Scientist: The target is a glyoxalase from Alphaproteobacteria. The site mixes hydrophobic and charged side chains on strands with loops that expose polar backbone. How does a binder cover such a surface and compensate for the water it displaces?

The target sequence is: MRSPPASRVSAIIPCTDIDAAERWWNGLGFFGPAGENPTDYRILSDADGATIHLQPAIAGWLVAGRNPFGVYLSTARVDRLAEAAGNAILGAVKAPRHTEWGMYEFALNGPDDLLVRIGWPSRLLHDEGDDAAQAGMDDISG

The starting minibinder, of 90 residues, is: GYTPKEIKKIVLKEQKDLKNDPDKALQGASNAYTRAEYIADEFLEKSEKAEGDEEKKVEVLKDFLEKAKKLYVNTGGDEKEFEKVIKLLQ

Predicted starting complex, target first:
Amino acid sequence: MRSPPASRVSAIIPCTDIDAAERWWNGLGFFGPAGENPTDYRILSDADGATIHLQPAIAGWLVAGRNPFGVYLSTARVDRLAEAAGNAILGAVKAPRHTEWGMYEFALNGPDDLLVRIGWPSRLLHDEGDDAAQAGMDDISG
Amino acid sequence: GYTPKEIKKIVLKEQKDLKNDPDKALQGASNAYTRAEYIADEFLEKSEKAEGDEEKKVEVLKDFLEKAKKLYVNTGGDEKEFEKVIKLLQ
Repeated sequence: MRSPPASRVSAIIPCTDIDAAERWWNGLGFFGPAGENPTDYRILSDADGATIHLQPAIAGWLVAGRNPFGVYLSTARVDRLAEAAGNAILGAVKAPRHTEWGMYEFALNGPDDLLVRIGWPSRLLHDEGDDAAQAGMDDISG
Repeated sequence: GYTPKEIKKIVLKEQKDLKNDPDKALQGASNAYTRAEYIADEFLEKSEKAEGDEEKKVEVLKDFLEKAKKLYVNTGGDEKEFEKVIKLLQ
């Protein structure tokens, strides 16, 4: 049974090299539809339905080192993506960290100096203990 | 001299003041502050690992200050102002 439709927002990301940008996002598990020919406008999704759009940058849109935008990807796959990113992770610890603002996250330098953060709420990573206690109780009406 | 934690605080304050200056800051100054925080974190760890090796400590500090200056200047900071910070810390 499918969940009801929900609103979602997708970033439209200008790129100086859309092919290089797509390859970079492929490394995070974002892919276009199977069999689609490359175009000047790319829509990439991960396995959980998170979606971004790539478009060519127009002259004057991007200045090297001055991209003011960031993207935050909230995903339960945070550890798997951190493993894949490896030494590209910003900071001294090449792994996600629990933060004072409640997220377990890491950051990457994306294409065109886009700041990409990837994380998951810390409390949801600790729910396994509670789930294990709940799962041991098998008396819901039946 | 300054400790690595004091050096981090001084350098990050310069970038923070820039990002909050509506007359000087260029686009990306907020992201540059975030990047400066990451390289300062790396600086602290590398400084700890270089304890007891004065040549390595100098190299680690120089690398950090060059990266921080690049972020500062690229996003609207005055190079001469950052050079004063470098002189203070060396």

Colleague: We can compare variants, though all structures and effects here come from computation, not experiment. Substitutions are always in the binder, and each design is built on and compared with the baseline, the best design so far.

Scientist: Binder Glu45, in helix 2, rests against target Ala92, and the backbone of binder Asn74, in helix 3, hydrogen-bonds to target Arg66. How do E45N and N74G affect recognition?

Colleague: Predicted recognition suffers badly, and no reliable binding pose emerges. Asparagine and glycine both favor helices less than the residues they replace, which may contribute.

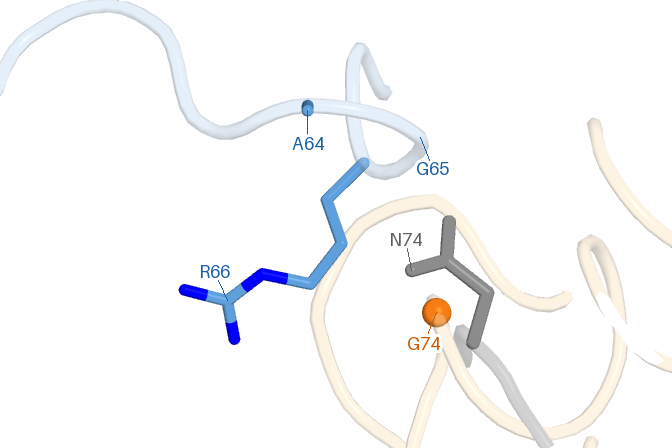
N74G near target Ala64, Gly65 and Arg66, with the old side chain gray, the new residue orange and target residues blue. In every panel, a dashed line is a polar contact in that particular model; a bond that most other predictions lack is treated as absent in the text.

Scientist: Binder Asp41 forms a salt bridge with target Arg97 and a hydrogen bond to the backbone of target Ala92, which binder Glu45 also touches. Is D41Y with E45N likely to strengthen binding?

Colleague: No, it probably weakens it greatly. The binder's placement becomes uncertain, plausibly in part because tyrosine cannot supply the charge that pairs with the arginine.

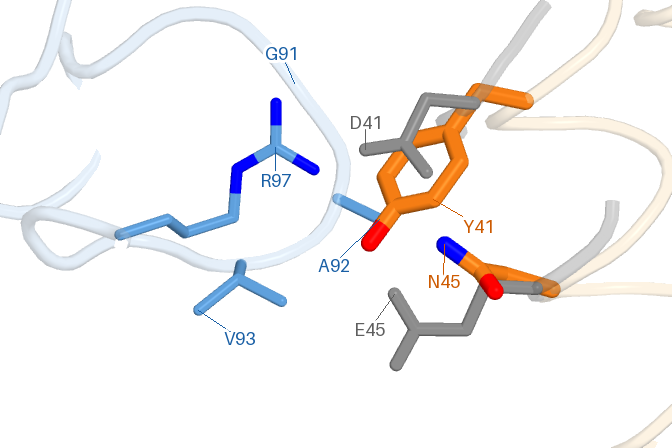
D41Y and E45N beside target Ala92 and Arg97.

Scientist: Binder Leu26, in a loop, lies against target Arg66. Binder Asn31, in helix 2, hydrogen-bonds to the target backbone at Asn67 and Phe69 and touches target Leu115. What happens with L26D and N31L?

Colleague: Predicted binding gets much weaker, with no dependable pose. Leucine's side chain cannot make asparagine's hydrogen bonds, a likely cost, though L26D could matter too.

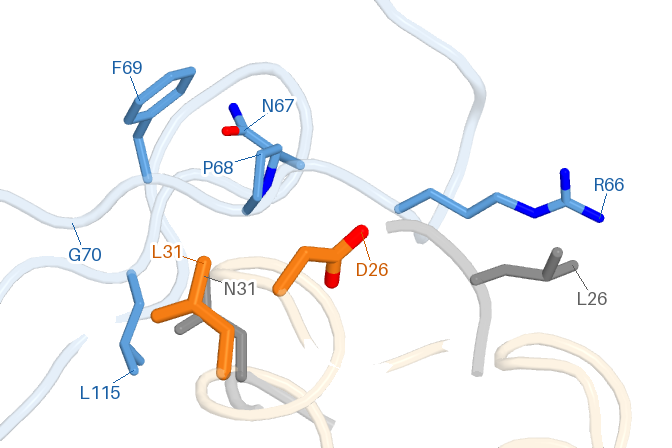
N31L and L26D with target Arg66, Asn67, Phe69 and Leu115.

Scientist: With E45Y and N74W, at the contacts with target Ala92 and Arg66 respectively, would the binder hold on more firmly?

Colleague: No, far less firmly in the prediction, and its position is unresolved. Two bulky aromatics may be hard to fit against these target loops.

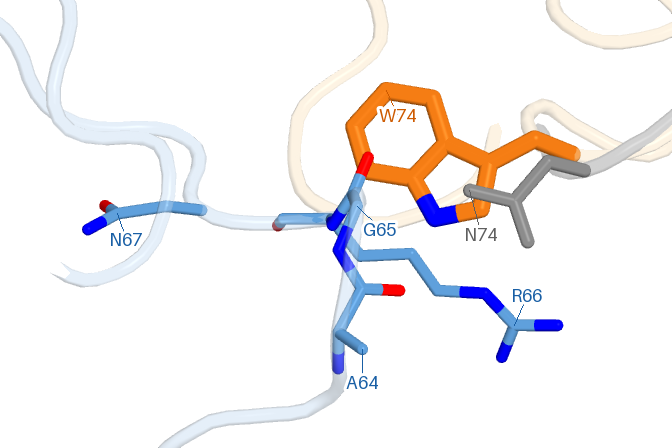
N74W beside target Gly65, Arg66 and Asn67.

Scientist: Binder Leu26 contacts target Arg66, which binder Gln27 only grazes. Binder Tyr38, in helix 2, sits against target Leu90, Gly91 and Ala107. Which way does affinity move with L26Q, Q27E and Y38Q?

Colleague: Computed affinity moves sharply downward, without a trustworthy pose. Glutamine is probably a poor replacement for a ring on that nonpolar patch, but its effect isn't isolated.

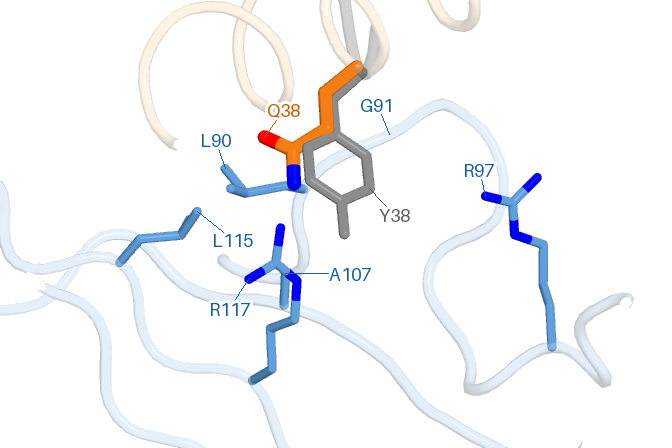
Y38Q with target Leu90, Gly91 and Ala107.

Scientist: Binder Ile39, in helix 2, has no steady target contact, while binder Asp41 engages target Arg97 and Ala92. Could you help me understand the effect of I39Y and D41E on recognition?

Colleague: Predicted recognition improves, and both substitutions enter the baseline. Binder Tyr39 brushes target Asn109, and binder Glu41 keeps the salt bridge but drops the hydrogen bond to target Ala92. Binder Arg35 gains a bond to the backbone of target Leu114, while binder Glu42 loses its packing against target Ala92. The longer acid may reach the arginine more comfortably, or the tyrosine may help seat the helix.

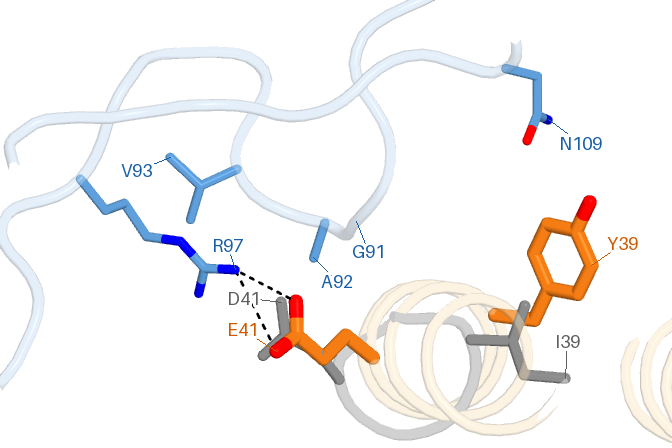
D41E and I39Y with target Ala92, Arg97 and Asn109.

Scientist: Binder Glu41 now pairs with target Arg97, and binder Glu45 still meets target Ala92. Are E41Y and E45L likely to strengthen binding?

Colleague: No, they probably weaken it severely. No clear pose forms, and I again suspect the missing charge at binder position 41.

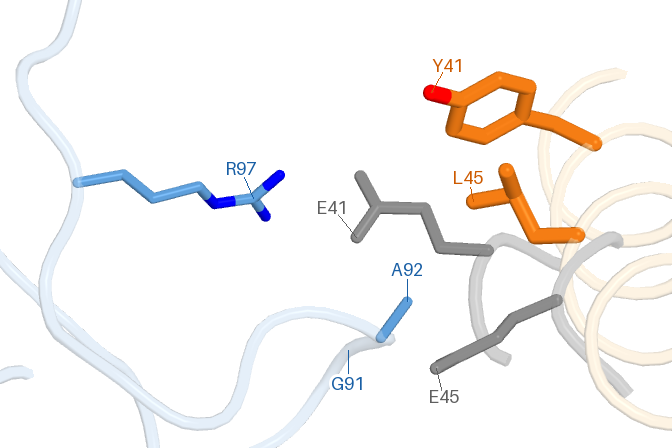
E41Y and E45L near target Gly91, Ala92 and Arg97.

Scientist: In the binder's loop, Gln27 now leans on target Pro68, and Gly28 skims target Arg66, Asn67 and Pro68. What happens if we go with Q27E and G28Q?

Colleague: Modelled binding gets far weaker, leaving the contacts uncertain. Glycine may allow a close approach or a backbone turn that larger residues resist.

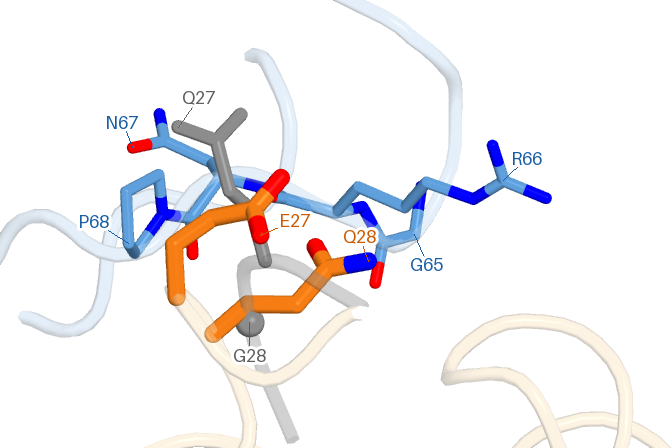
Q27E and G28Q beside target Arg66, Asn67 and Pro68.

Scientist: Take that same glycine, the tyrosine on the target's Leu90 patch and the asparagine bonded to target Arg66. Would G28E, Y38F and N74Y give a firmer hold?

Colleague: No, a much looser one is expected, with no settled pose. Phenylalanine keeps the ring, but with two accompanying substitutions we cannot conclude that the tyrosine's hydroxyl matters.

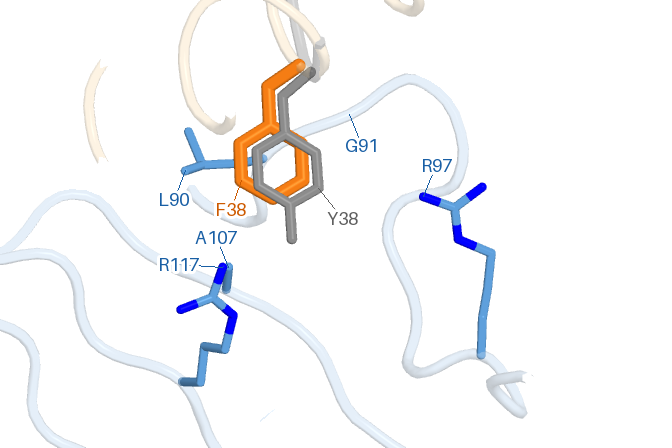
Y38F with target Leu90, Gly91 and Ala107.

Scientist: Binder Glu42, in helix 2, presses against target Gly91, hydrogen-bonds to its backbone and forms a salt bridge with target Lys94. Where does affinity move with E42F plus N74L, at the contact with target Arg66?

Colleague: Steeply downward, by prediction, and the binder cannot be placed reliably. Phenylalanine can make neither of glutamate's polar interactions, which may explain part of the loss.

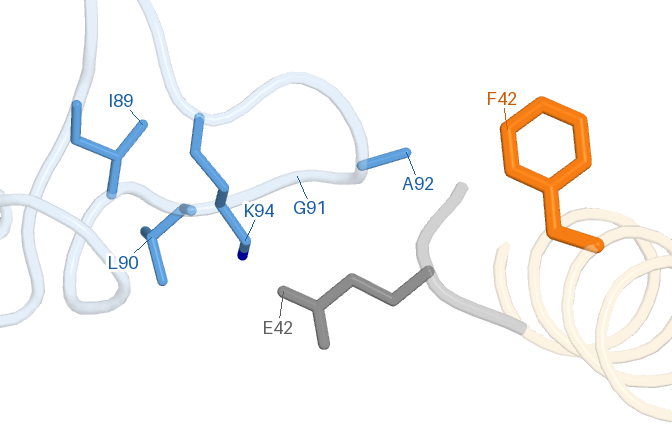
E42F near target Gly91, Ala92 and Lys94.

Scientist: Binder Asn31 and Asn74 bond to the target loop from Arg66 to Phe69, and binder Glu42 to target Gly91 and Lys94. How do N31E, E42P and N74T affect recognition?

Colleague: Computed recognition suffers greatly, with no convincing pose. Proline may distort helix 2, and glutamate at binder position 31 would offer no hydrogen-bond donor to the target backbone.

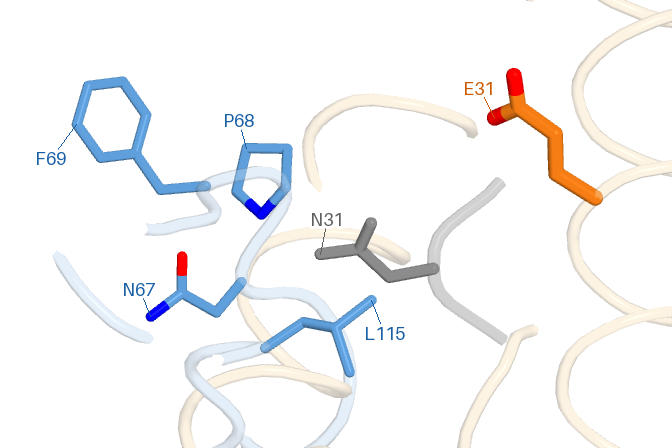
N31E with target Asn67, Pro68, Phe69 and Leu115.

Scientist: Binder Thr75, in helix 3, just reaches target Gly65. Is T75Y likely to strengthen binding alongside E42V, which replaces the partner of target Lys94?

Colleague: No, the pair probably weakens it greatly. Binder Tyr75 meets target Arg66 and bonds to the backbone of target Asn67, and binder Val42 covers target Gly91 and Ala92. Binder Glu41 and Asn74 gain contacts too. However, the polar interactions of binder Glu42 disappear, as do the bonds from binder Asn31 to target Asn67 and binder Arg35 to target Leu114. Those losses seem to outweigh the gains.

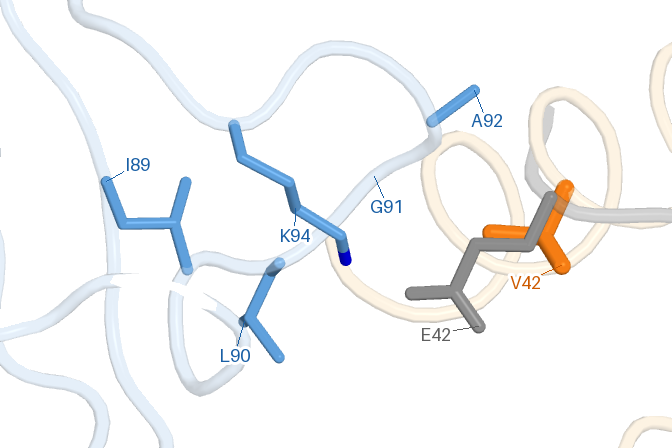
E42V beside target Gly91, Ala92 and Lys94.

Scientist: Binder Gln27 rests on target Pro68, and binder Asn74 bonds through its backbone to target Arg66. What happens with Q27W and N74W?

Colleague: Predicted binding gets much weaker. Yet both contacts survive, binder Trp74 adds packing against target Gly65, and binder Asn31 gains a bond to the backbone of target Pro68. The contacts don't explain this result.

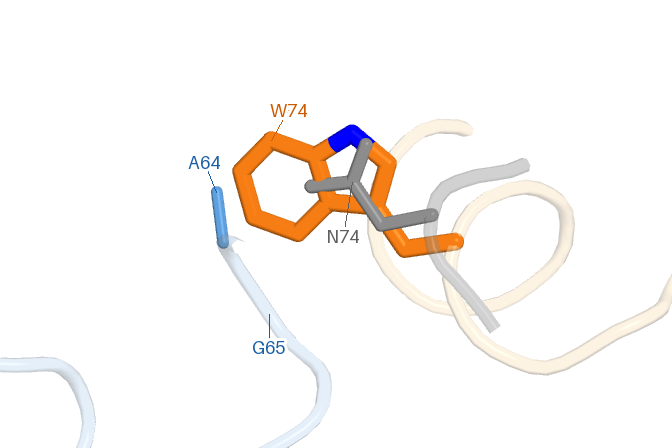
N74W next to target Ala64 and Gly65.

Scientist: Binder Leu26, Gln27 and Glu45 lie against target Arg66, Pro68 and Ala92, respectively. With L26G, Q27P and E45A, would the binder hold on more firmly?

Colleague: Yes, more firmly in the prediction, so all three join the baseline. Binder Pro27 now rests on target Arg66, while binder Gly26 and Ala45 only graze their positions' old partners. Binder Asn31 adds the bond to target Pro68, though the previous design shows that this alone isn't enough. Glycine and proline may shape the loop favorably, but the three effects cannot be separated.

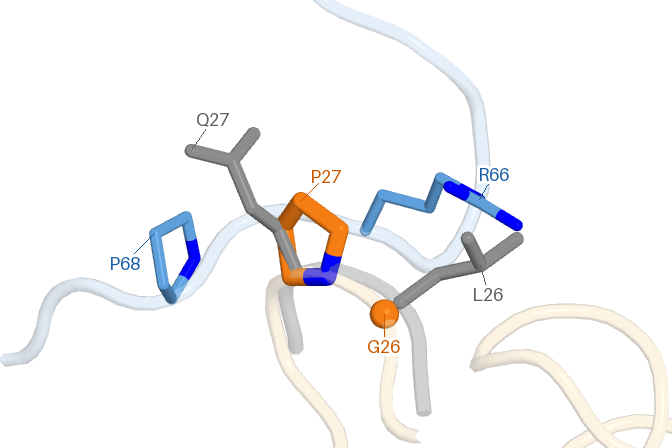
Q27P and L26G with target Arg66 and Pro68.

Scientist: Binder Asn31 now bonds to the target backbone at Asn67, Pro68 and Phe69, and binder Glu42 still engages target Gly91 and Lys94. Which direction does affinity take with N31D and E42D?

Colleague: Expected affinity falls a long way, and the pose is uncertain. These substitutions look mild, but the first removes a hydrogen-bond donor and the second shortens the acid's reach. Either could be costly.

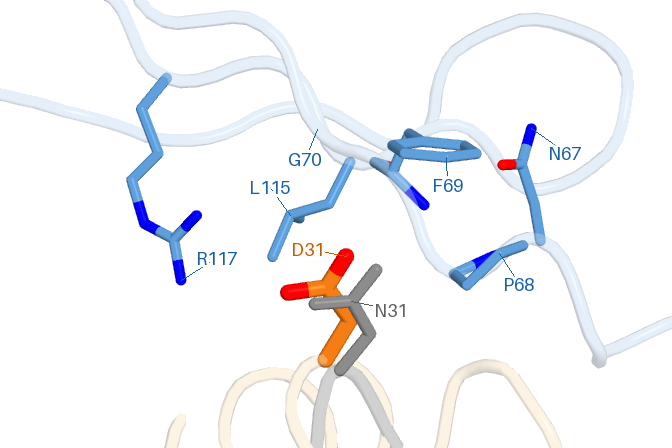
N31D beside target Asn67, Pro68 and Phe69.

Scientist: Binder Asn74 now contacts target Gly65 as well as Arg66, and binder Gly76, in a loop, brushes that arginine. What do N74D and G76E do to recognition, together with E42L opposite target Lys94?

Colleague: Modelled recognition suffers heavily. Binder Asp74 keeps the contacts, and binder Glu76 forms a salt bridge with target Arg66. But binder Leu42 hardly reaches target Gly91 and Ala92, and binder Asn31 loses its bond to target Pro68. The new salt bridge apparently cannot make up for what is lost, including the one to target Lys94.

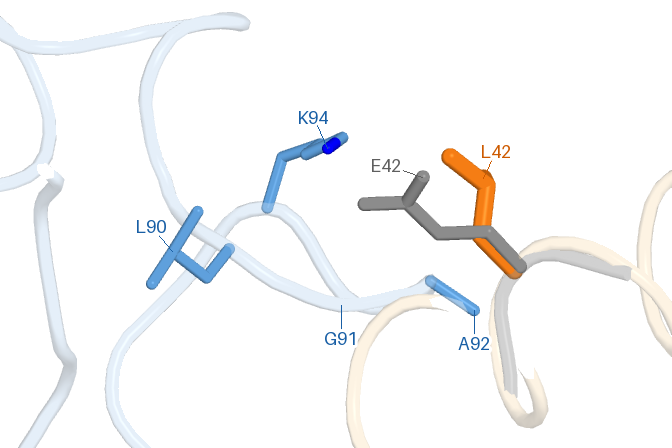
E42L near target Gly91, Ala92 and Lys94.

Scientist: Binder Gly26 and Gly28 both skim target Arg66, the latter also target Asn67 and Pro68. Are G26Y and G28K likely to strengthen binding?

Colleague: No, they probably weaken it a great deal, leaving no reliable pose. The loop may need glycine's flexibility, and lysine could repel the target arginine.

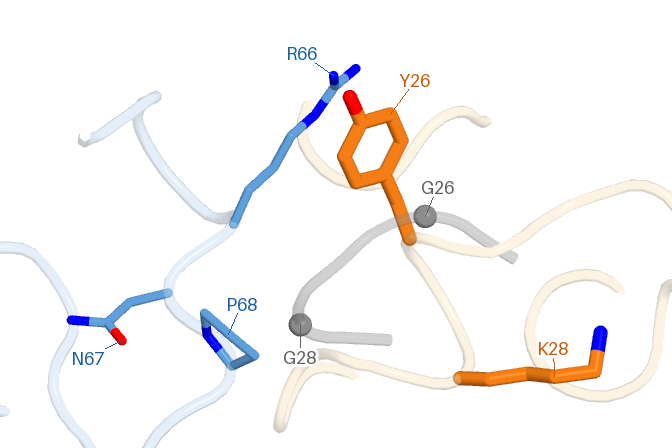
G26Y and G28K with target Arg66, Asn67 and Pro68.

Scientist: Binder Thr34 and Arg35, in helix 2, both touch target Leu115, and the arginine hydrogen-bonds to target Asn109 and the target backbone at Asp113 and Leu114. What happens with T34S and R35D, plus E42D facing target Gly91 and Lys94?

Colleague: Computed binding gets far weaker, and the placement is unclear. Aspartate lacks arginine's reach and donors and might repel target Asp113, although the other two shortened side chains may contribute.

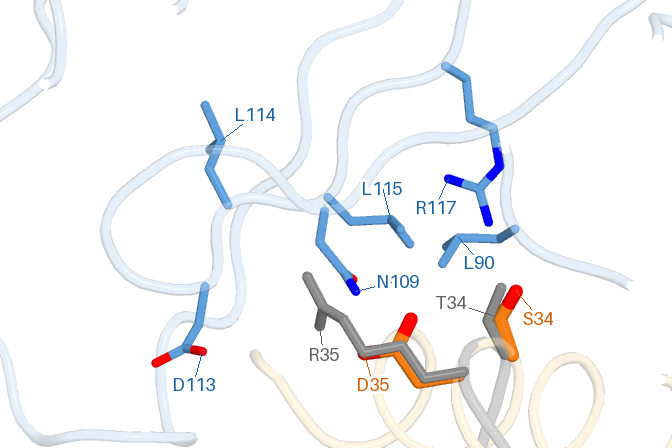
R35D and T34S with target Asn109, Asp113, Leu114 and Leu115.

Scientist: In this baseline, binder Glu41 pairs with target Arg97 and bonds to the backbone of target Ala92. Binder Ala45 and Gly76 lightly touch target Ala92 and Arg66, respectively. Would E41Y, A45Y and G76Y make the hold firmer?

Colleague: No, the predicted hold is far less firm, with no dependable pose. Losing the salt bridge is again a plausible cause, perhaps compounded by crowding.

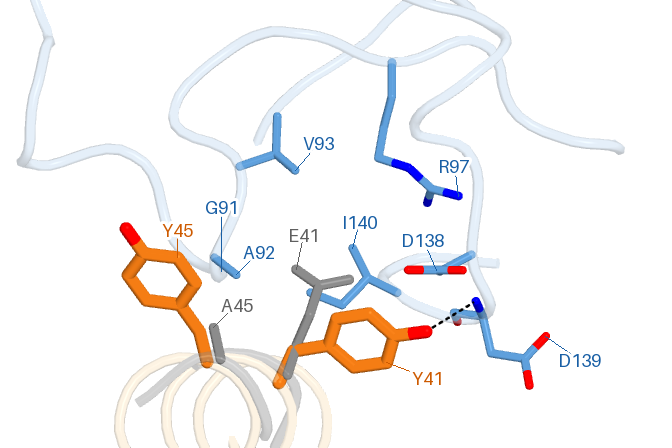
E41Y and A45Y near target Gly91, Ala92 and Arg97.

Scientist: Which design comes out best overall?

Colleague: The one carrying L26G, Q27P, I39Y, D41E and E45A. It is predicted to bind far better than the start, with a confidently modelled interface in which binder Tyr39 hydrogen-bonds to target Asn109.

Its sequence is: GYTPKEIKKIVLKEQKDLKNDPDKAGPGASNAYTRAEYYAEEFLAKSEKAEGDEEKKVEVLKDFLEKAKKLYVNTGGDEKEFEKVIKLLQ

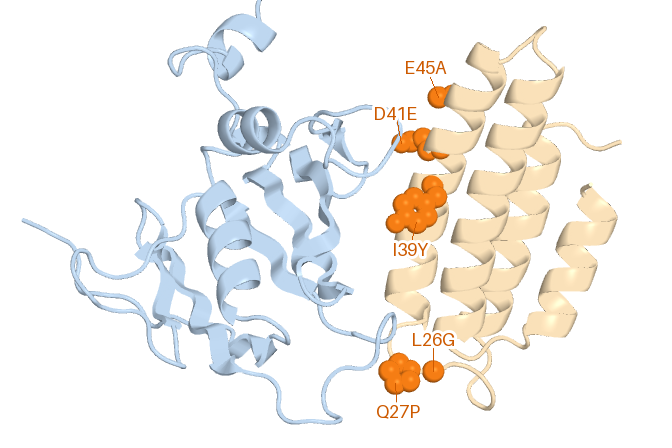
The whole final complex, with the target pale blue, the binder pale orange and side chains that differ from the start as orange spheres.

Scientist: So what does this target want from a binder?

Colleague: The substitutions all come in groups, so preferences at single positions are inferences. The predictions favor an interface carried by binder helix 2. There, Asn31 offers a neutral amide to the target's loop backbone, Thr34 and Arg35 cover target Leu115, and the long arginine also donates hydrogen bonds. Binder Tyr38 lays a ring on the nonpolar patch, and binder Tyr39 reaches target Asn109. Glutamates at binder positions 41 and 42 pair with target Arg97 and Lys94.

Around that helix, the predictions favor a binder loop of Gly26, Pro27 and Gly28, a small residue at 45 and asparagine at 74. They argue against trading the glutamates for hydrophobic side chains, putting acids at binder positions 31 or 35, or adding bulk beside the target's loops, even where it makes new contacts.